# Minibinder designs against a FeoA-like domain

The target was the ferrous iron transporter FeoA-like domain-containing protein.

Target sequence: MSIAELKAGEWAKVLAIEGGYGLRQKLLLRGIFEGSLVRVISNRGPITIEIDRNIVSLGRGMARRIRVRRI

Starting binder sequence: MSDPEFAQFLIDSANQLFARERELRARFAGDPEGFKRELAAAADEAEREVAARKPPELGPHTQNIYDFFKRLVEDYRRGQ

A model of the two together, with the target as the first chain:
């Protein structure tokens, strides 16, 4: 499943990022990489998440490229 | 400010509080009471700044972020 399918309050671990080097680097600068623990704050359009005490907003297109396992 | 601008302000405010907590934790290593006092003060200031800018009505997305921010402030007031 992807981040785009998580609900507010859910926790997940990042399994993979479906994209090239540029997308991976953009997400890495925001603390998003394989193994990251994420928590969804809001998914009512844009997805707002907490990662390692940082709040990041993602567009749905980018969120769909981030494969996760719900915890 | 508009609803989307307020949502971004909340995100920025929460991230600034996280950064402040990290700074205070380093500065007050070995002084847990000083840490708690300064963290609570930072949370109070952030809440005042947010309250001064809050629109009368929030969309559902912004409301979720606001609820998160209020929880963070309450946690930091208790030194958590």
């Amino acid at each position: 499943m992807s981040i785009a399918e998580l609900k507010a309050g859910e926790w997940a671990k990042v399994l993979a990022i479906e994209g090239g080097y540029g997308l991976r680097q953009k997400l890495l600068l925001r603390g998003i990489f394989e193994g990251s623990l994420v928590r969804v704050i809001s998914n009512r359009g844009p997805i707002t998440i907490e990662i390692d005490r940082n709040i990041v907003s993602l567009g749905r297109g980018m969120a769909r490229r981030i494969r996760v396992r719900r915890i | 400010m508009s609803d989307p601008e307020f949502a971004q302000f909340l995100i920025d405010s929460a991230n600034q509080l996280f950064a402040r907590e990290r700074e205070l934790r380093a500065r007050f290593a070995g002084d847990p009471e000083g840490f708690k006092r300064e963290l609570a003060a930072a949370a109070d200031e952030a809440e005042r700044e947010v309250a001064a800018r809050k629109p009368p009505e929030l969309g559902p997305h912004t409301q979720n972020i606001y609820d998160f921010f209020k929880r963070l402030v309450e946690d930091y007031r208790r030194g958590q």

All structures and outcomes here were computed predictions, and none was measured in a laboratory.

Design 1. Alanine was put in place of Asn15, which lay in the binder's first helix, packed against target Ile55 and hydrogen-bonded to its backbone. Relative to the parent, here the starting binder, the edit was predicted to be highly detrimental to binding. No reliable complex emerged, probably because a methyl group cannot make that hydrogen bond.

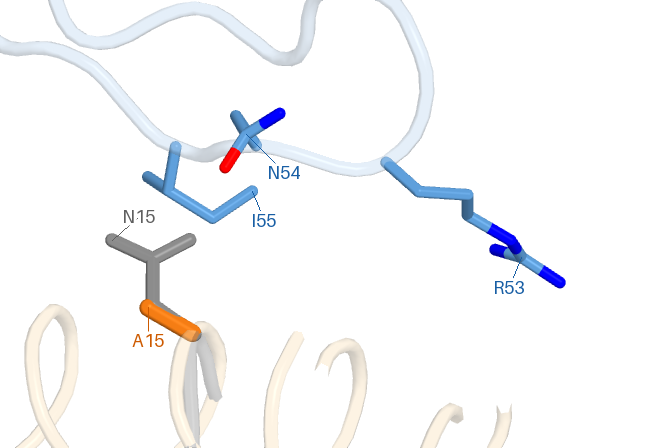
Alanine in place of Asn15, overlaid on the parent's pose near Arg53, Asn54 and Ile55, with the old side chain gray, the new one orange and target residues blue. Each close-up shows one of several predicted models, with close polar atoms joined by dashes; the text counts only contacts that most of the models share.

Design 2. Lysine replaced His61, a binder loop residue that hydrogen-bonded to target Ser42 and touched Ser42, Arg44 and Pro46. This made for a far poorer predicted binder than the parent. The model could not place it with confidence. A long, positive side chain may fit badly beside Arg44.

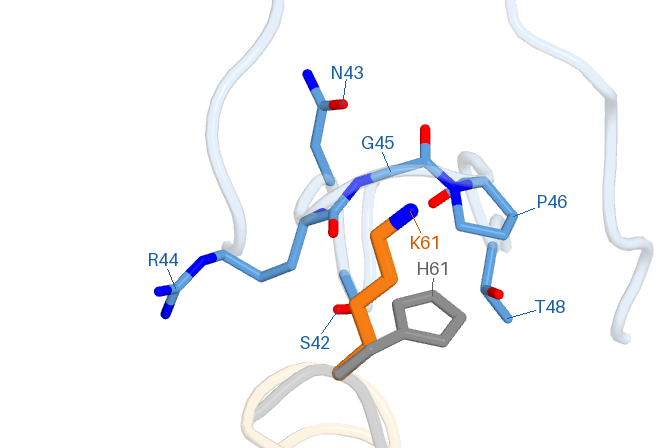
Lysine in place of His61, overlaid on the parent's pose near target Ser42, Arg44 and Pro46.

Design 3. Aspartate took the place of Asn15, the binder's link to the backbone of target Ile55. The edit greatly loosened predicted binding and left the pose uncertain. Aspartate has nearly the shape of asparagine but cannot normally donate a hydrogen bond, so the amide itself seemed to matter.

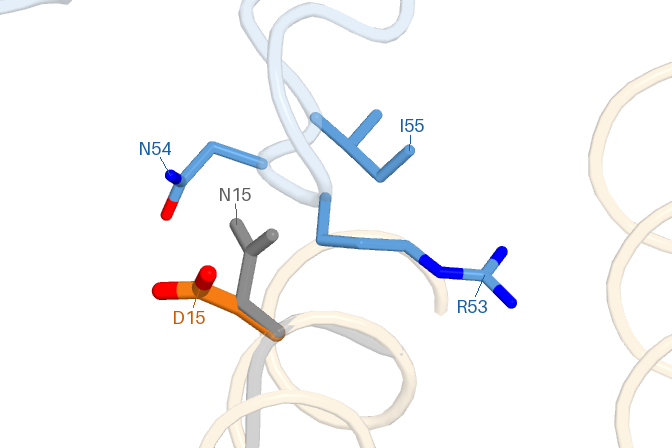
Aspartate in place of Asn15, overlaid on the parent's pose near target Arg53, Asn54 and Ile55.

Design 4. The binder received lysine in place of Ile11, which rested on target Thr48 and Ile55, and arginine in place of His61, beside target Ser42, Arg44 and Pro46. It ended up binding far worse in the prediction, with no dependable pose. Charge on a largely nonpolar patch and charge next to Arg44 were both plausible causes.

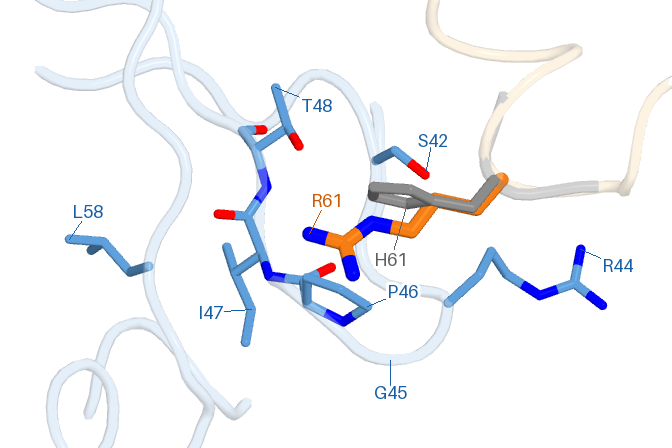
Arginine in place of His61, overlaid on the parent's pose near target Ser42, Arg44, Pro46 and Thr48.

Design 5. Proline went in place of Asn15, the helix residue hydrogen-bonded to target Ile55. The predicted effect on binding was strongly unfavorable, and no convincing complex formed. Like alanine and aspartate, proline lacks the side-chain amide, and it may also have bent the helix.

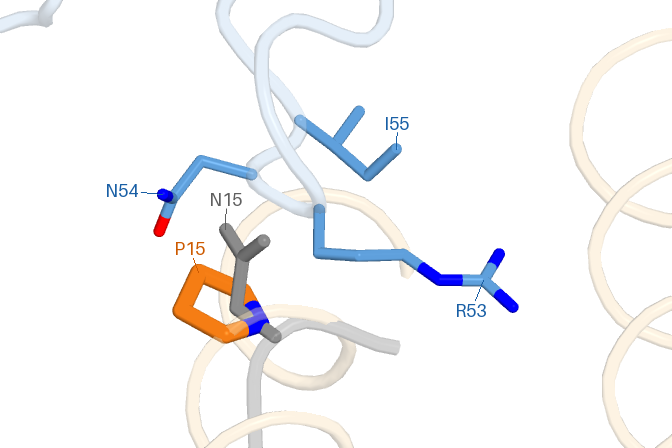
Proline in place of Asn15, overlaid on the parent's pose near target Arg53, Asn54 and Ile55.

Design 6. In the binder's third helix, leucine replaced Asn64, which hydrogen-bonded to target Ser42, and isoleucine replaced Phe68, which lay against target Ile41 and Ile55. Once both were introduced, the design became a much weaker predicted binder, without a trustworthy pose. Isoleucine may have covered less of the patch than the ring did, but the edits were not tested apart.

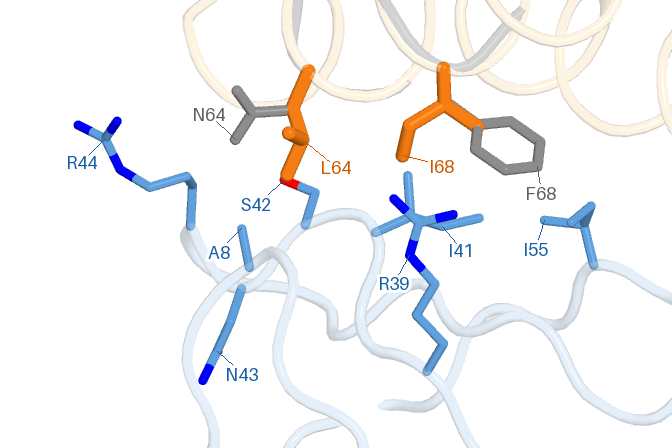
Leucine in place of Asn64 and isoleucine in place of Phe68, overlaid on the parent's pose near target Ile41, Ser42 and Ile55.

Design 7. Tyrosine was put in place of Arg22, a first-helix residue that only grazed target Arg53. The edit was predicted to be detrimental to binding. The tyrosine made no lasting contact, while binder Glu21 gained a salt bridge with Arg53. These contacts did not explain the decline.

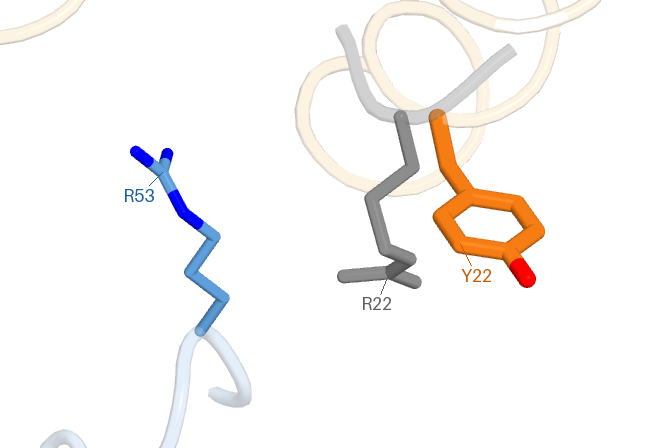
Tyrosine in place of Arg22, near target Arg53.

Design 8. Proline replaced Asn64, hydrogen-bonded to target Ser42, and tyrosine replaced Phe68, packed against target Ile41 and Ile55. Together they made a better predicted binder, which became the parent. Pro64 touched Ser42 without the hydrogen bond, while Tyr68 kept the ring's packing and also touched and hydrogen-bonded to target Glu50. Binder Ile65 gained contact with Ile41 and Ser42, binder Glu21 formed a salt bridge with target Arg53, and binder His61 stopped packing against Ser42. The new hydroxyl may have helped, as may a proline stiffening the helix near its start, but neither could be credited alone.

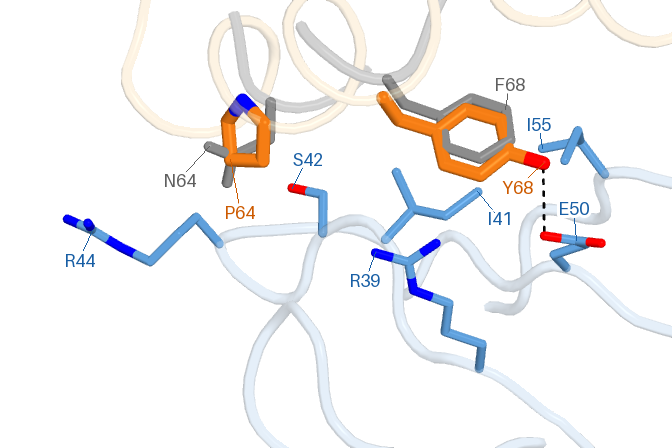
Proline in place of Asn64 and tyrosine in place of Phe68, near target Ile41, Ser42, Glu50 and Ile55.

Design 9. Alanine took the place of Ser13, a first-helix residue with no consistent target contact. The edit preserved predicted binding and was not carried forward. The alanine also stayed off the interface, which probably explained the tolerance. Elsewhere, a new hydrogen bond from binder Tyr76 to target Arg53 brought no evident gain.

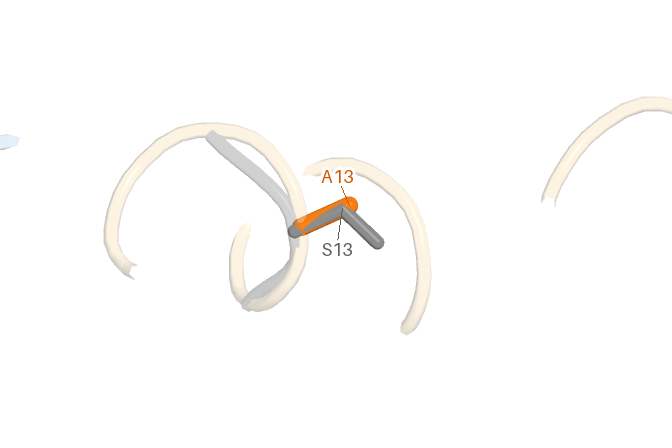
Alanine in place of Ser13, with no target residue close enough to draw.

Design 10. Glycine went in place of Tyr76, which brushed target Arg53 from the third helix. The binder ended up binding about as well as before in the prediction, and the parent was kept. Gly76 had no stable contact, while binder Arg22 gained a hydrogen bond to the Arg53 backbone. The ring apparently contributed little to the interface.

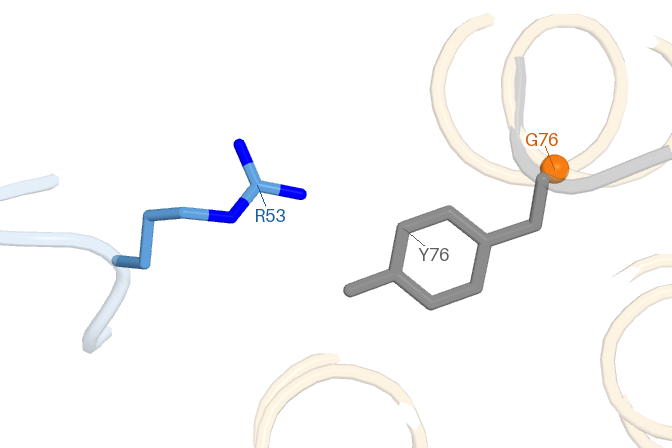
Glycine in place of Tyr76, near target Arg53.

Design 11. Methionine replaced Ile65, which sat against target Ile41, Ser42 and Thr48 in the third helix. There was no appreciable predicted effect on binding, so the parent stayed. Methionine touched the same residues, suggesting that nonpolar bulk mattered more here than exact shape.

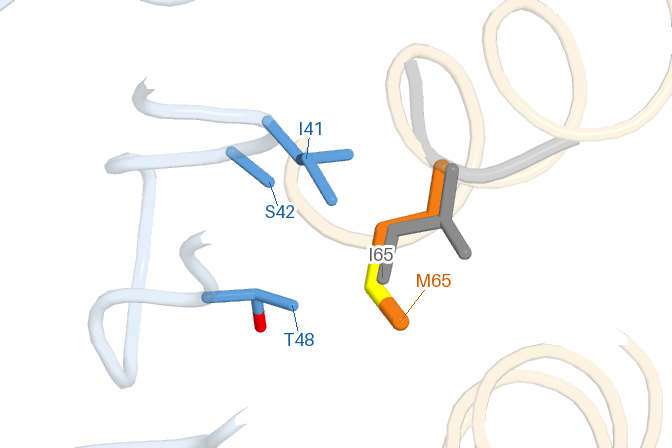
Methionine in place of Ile65, near target Ile41, Ser42 and Thr48.

Design 12. The binder received glutamate in place of Phe18, whose ring lay across target Arg53, Asn54 and Ile55, and tryptophan in place of Pro60, a loop residue touching target Arg44. With these edits it became a far weaker predicted binder, and its position was unresolved. Losing the flat Phe18 ring was a plausible cause, though the bulky tryptophan could also have interfered.

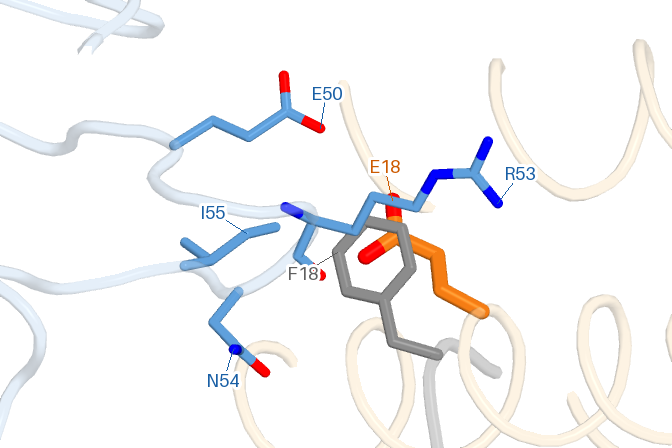
Glutamate in place of Phe18, near target Glu50, Arg53, Asn54 and Ile55.

Design 13. Aspartate was put in place of Tyr68, which covered target Ile41 and Ile55 and hydrogen-bonded to Glu50. The edit was predicted to be severely detrimental to binding, and no reliable complex was found. It probably both stripped the isoleucines of their cover and brought a negative charge near Glu50.

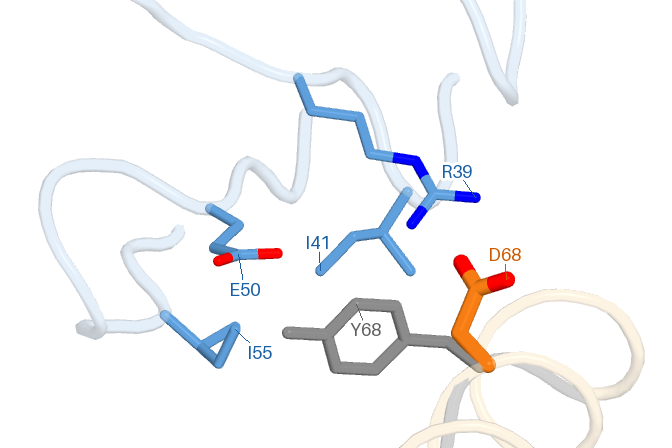
Aspartate in place of Tyr68, overlaid on the parent's pose near target Ile41, Glu50 and Ile55.

Design 14. Aspartate replaced His61, which touched target Arg44 and Pro46 and hydrogen-bonded to Ser42 through both side chain and backbone. Threonine replaced Pro64, which also touched Ser42. The pair made a poorer predicted binder than the parent. Asp61 kept the side-chain bond and the Arg44 contact but lost the backbone bond and Pro46, while Thr64 still touched Ser42. Either edit might have shifted the loop enough to break the backbone bond.

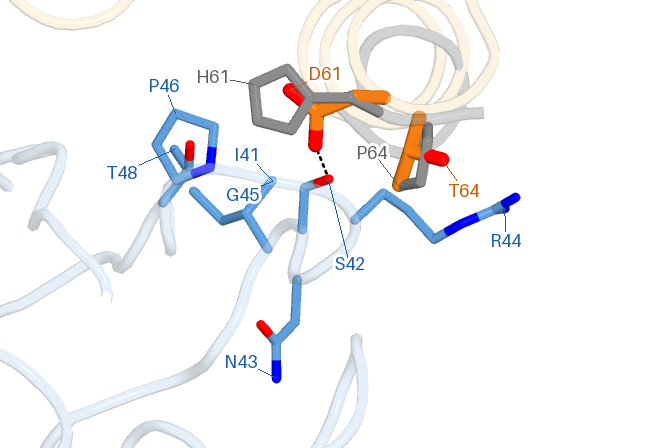
Aspartate in place of His61 and threonine in place of Pro64, near target Ser42, Arg44 and Pro46.

Design 15. Isoleucine took the place of Phe18, against target Arg53, Asn54 and Ile55, and tryptophan that of Tyr68, against target Ile41, Glu50 and Ile55. The edits sharply loosened predicted binding, leaving no credible pose. Both new residues were hydrophobic, so shape or the lost hydroxyl may have been at fault, though the individual effects were unknown.

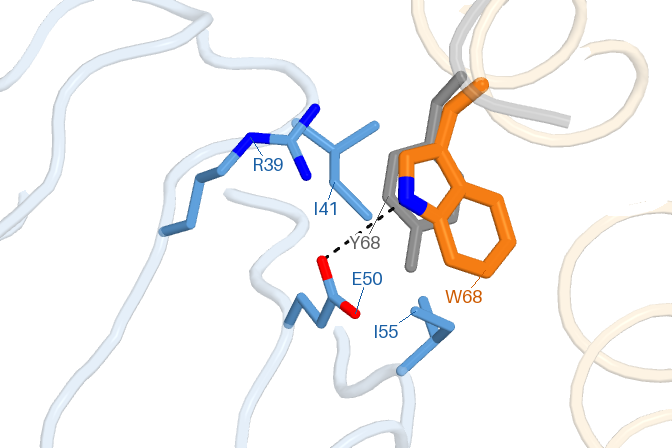
Tryptophan in place of Tyr68, near target Ile41, Glu50 and Ile55.

Design 16. Asparagine went in place of His61, the loop residue hydrogen-bonded to target Ser42 and touching Arg44 and Pro46. The binder ended up binding better in the prediction and became the parent. Asn61 kept the side-chain and backbone bonds to Ser42 and the Arg44 contact, but no longer touched Pro46. No added contact explained the gain. A compact, neutral side chain may simply have fitted best, consistent with the poorer designs carrying lysine, arginine or aspartate here.

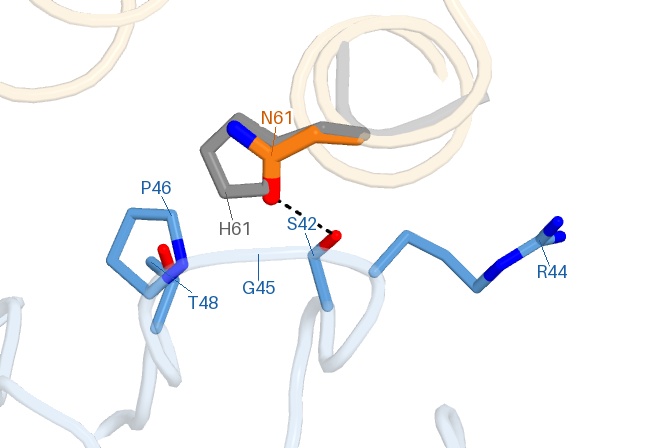
Asparagine in place of His61, near target Ser42, Arg44 and Pro46.

Design 17. Arginine replaced Phe18, the ring packed against target Arg53, Asn54 and Ile55. The predicted effect on binding was highly unfavorable. Arg18 formed a salt bridge with target Glu50, hydrogen-bonded to the Asp52 backbone and still touched Arg53, but left Asn54 and Ile55. Binder Arg22 came close to the like-charged Arg53, binder Ile65 lost target Ile41, and binder Asn61 picked up target Pro46. The new polar contacts apparently could not make up for the lost packing.

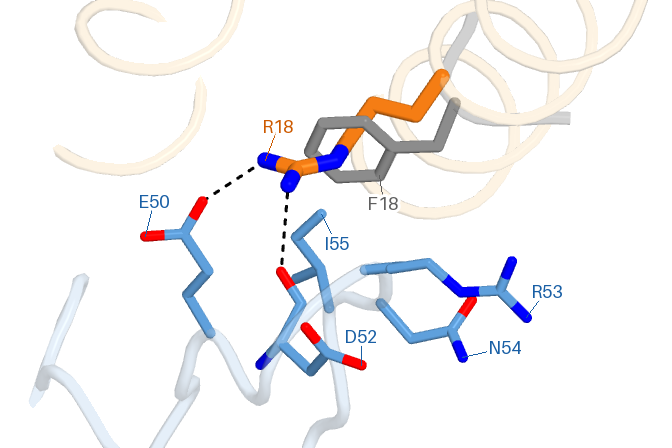
Arginine in place of Phe18, near target Glu50, Asp52, Arg53, Asn54 and Ile55.

Design 18. Glycine was put in place of Pro60, which leaned on target Arg44 from the loop. The design became neither a tighter nor a weaker predicted binder, and the parent was kept. Gly60 only skimmed Ser42 and Arg44, suggesting that the proline's packing was dispensable.

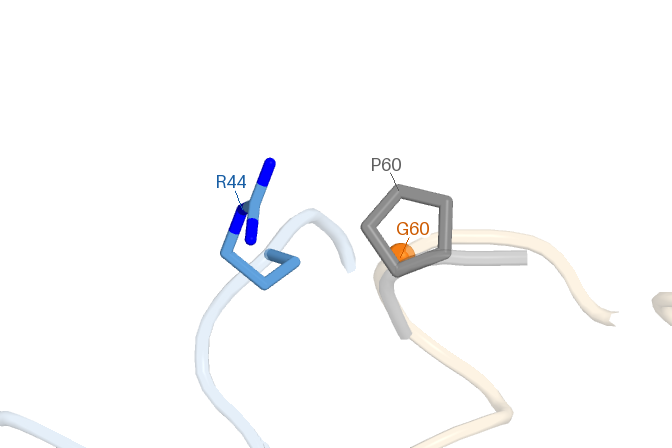
Glycine in place of Pro60, near target Arg44.

Design 19. Lysine replaced Phe18, against target Arg53, Asn54 and Ile55, and glutamate replaced Ile65, against target Ile41, Ser42 and Thr48. The pair was predicted to be very detrimental to binding, and the model settled on no clear pose. Each edit put a charge where a nonpolar side chain had packed, so either could have been responsible.

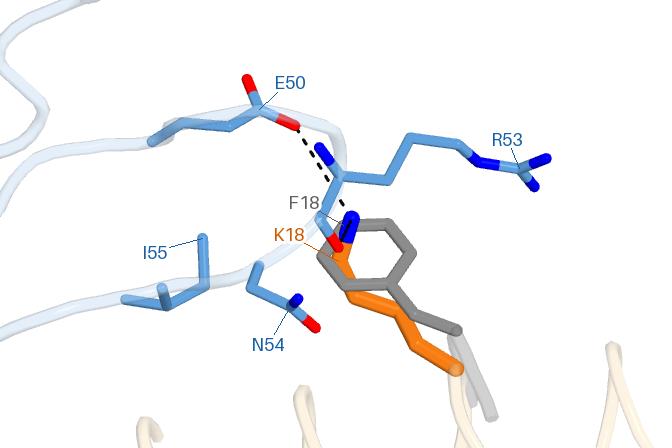
Lysine in place of Phe18, near target Glu50, Arg53, Asn54 and Ile55.

The best overall was design 16, with asparagine in place of His61, proline in place of Asn64 and tyrosine in place of Phe68. It had a confidently modelled interface and was predicted to bind far better than the starting binder.

Final binder sequence: MSDPEFAQFLIDSANQLFARERELRARFAGDPEGFKRELAAAADEAEREVAARKPPELGPNTQPIYDYFKRLVEDYRRGQ

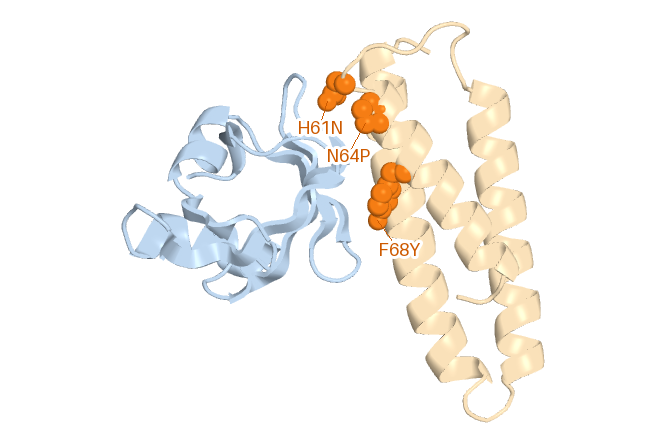
The final complex, with the target pale blue, the binder pale orange and the side chains that differ from the start as orange spheres.

The predictions favored nonpolar cover for the target's strand residues Ile41, Thr48 and Ile55, supplied by binder Ile11, Phe18, Ile65 and Tyr68. Methionine served equally well at position 65, whereas every design without Phe18 fared far worse. Position 68 suited a six-membered aromatic ring, with tyrosine also reaching target Glu50.

Around that patch, the predictions favored neutral hydrogen-bonding side chains: binder Asn15 for the target Ile55 backbone and binder Asn61 for target Ser42. Binder Pro64 also touched Ser42, though its benefit was seen only together with Tyr68. Binder Glu21 paired with target Arg53 but was never edited. Binder positions 13, 60 and 76 tolerated smaller residues.

The changes to avoid, going by these predictions, were removing the Asn15 amide, placing a long positive side chain beside target Arg44, and trading the central nonpolar packing for charge, even where that offered a new salt bridge.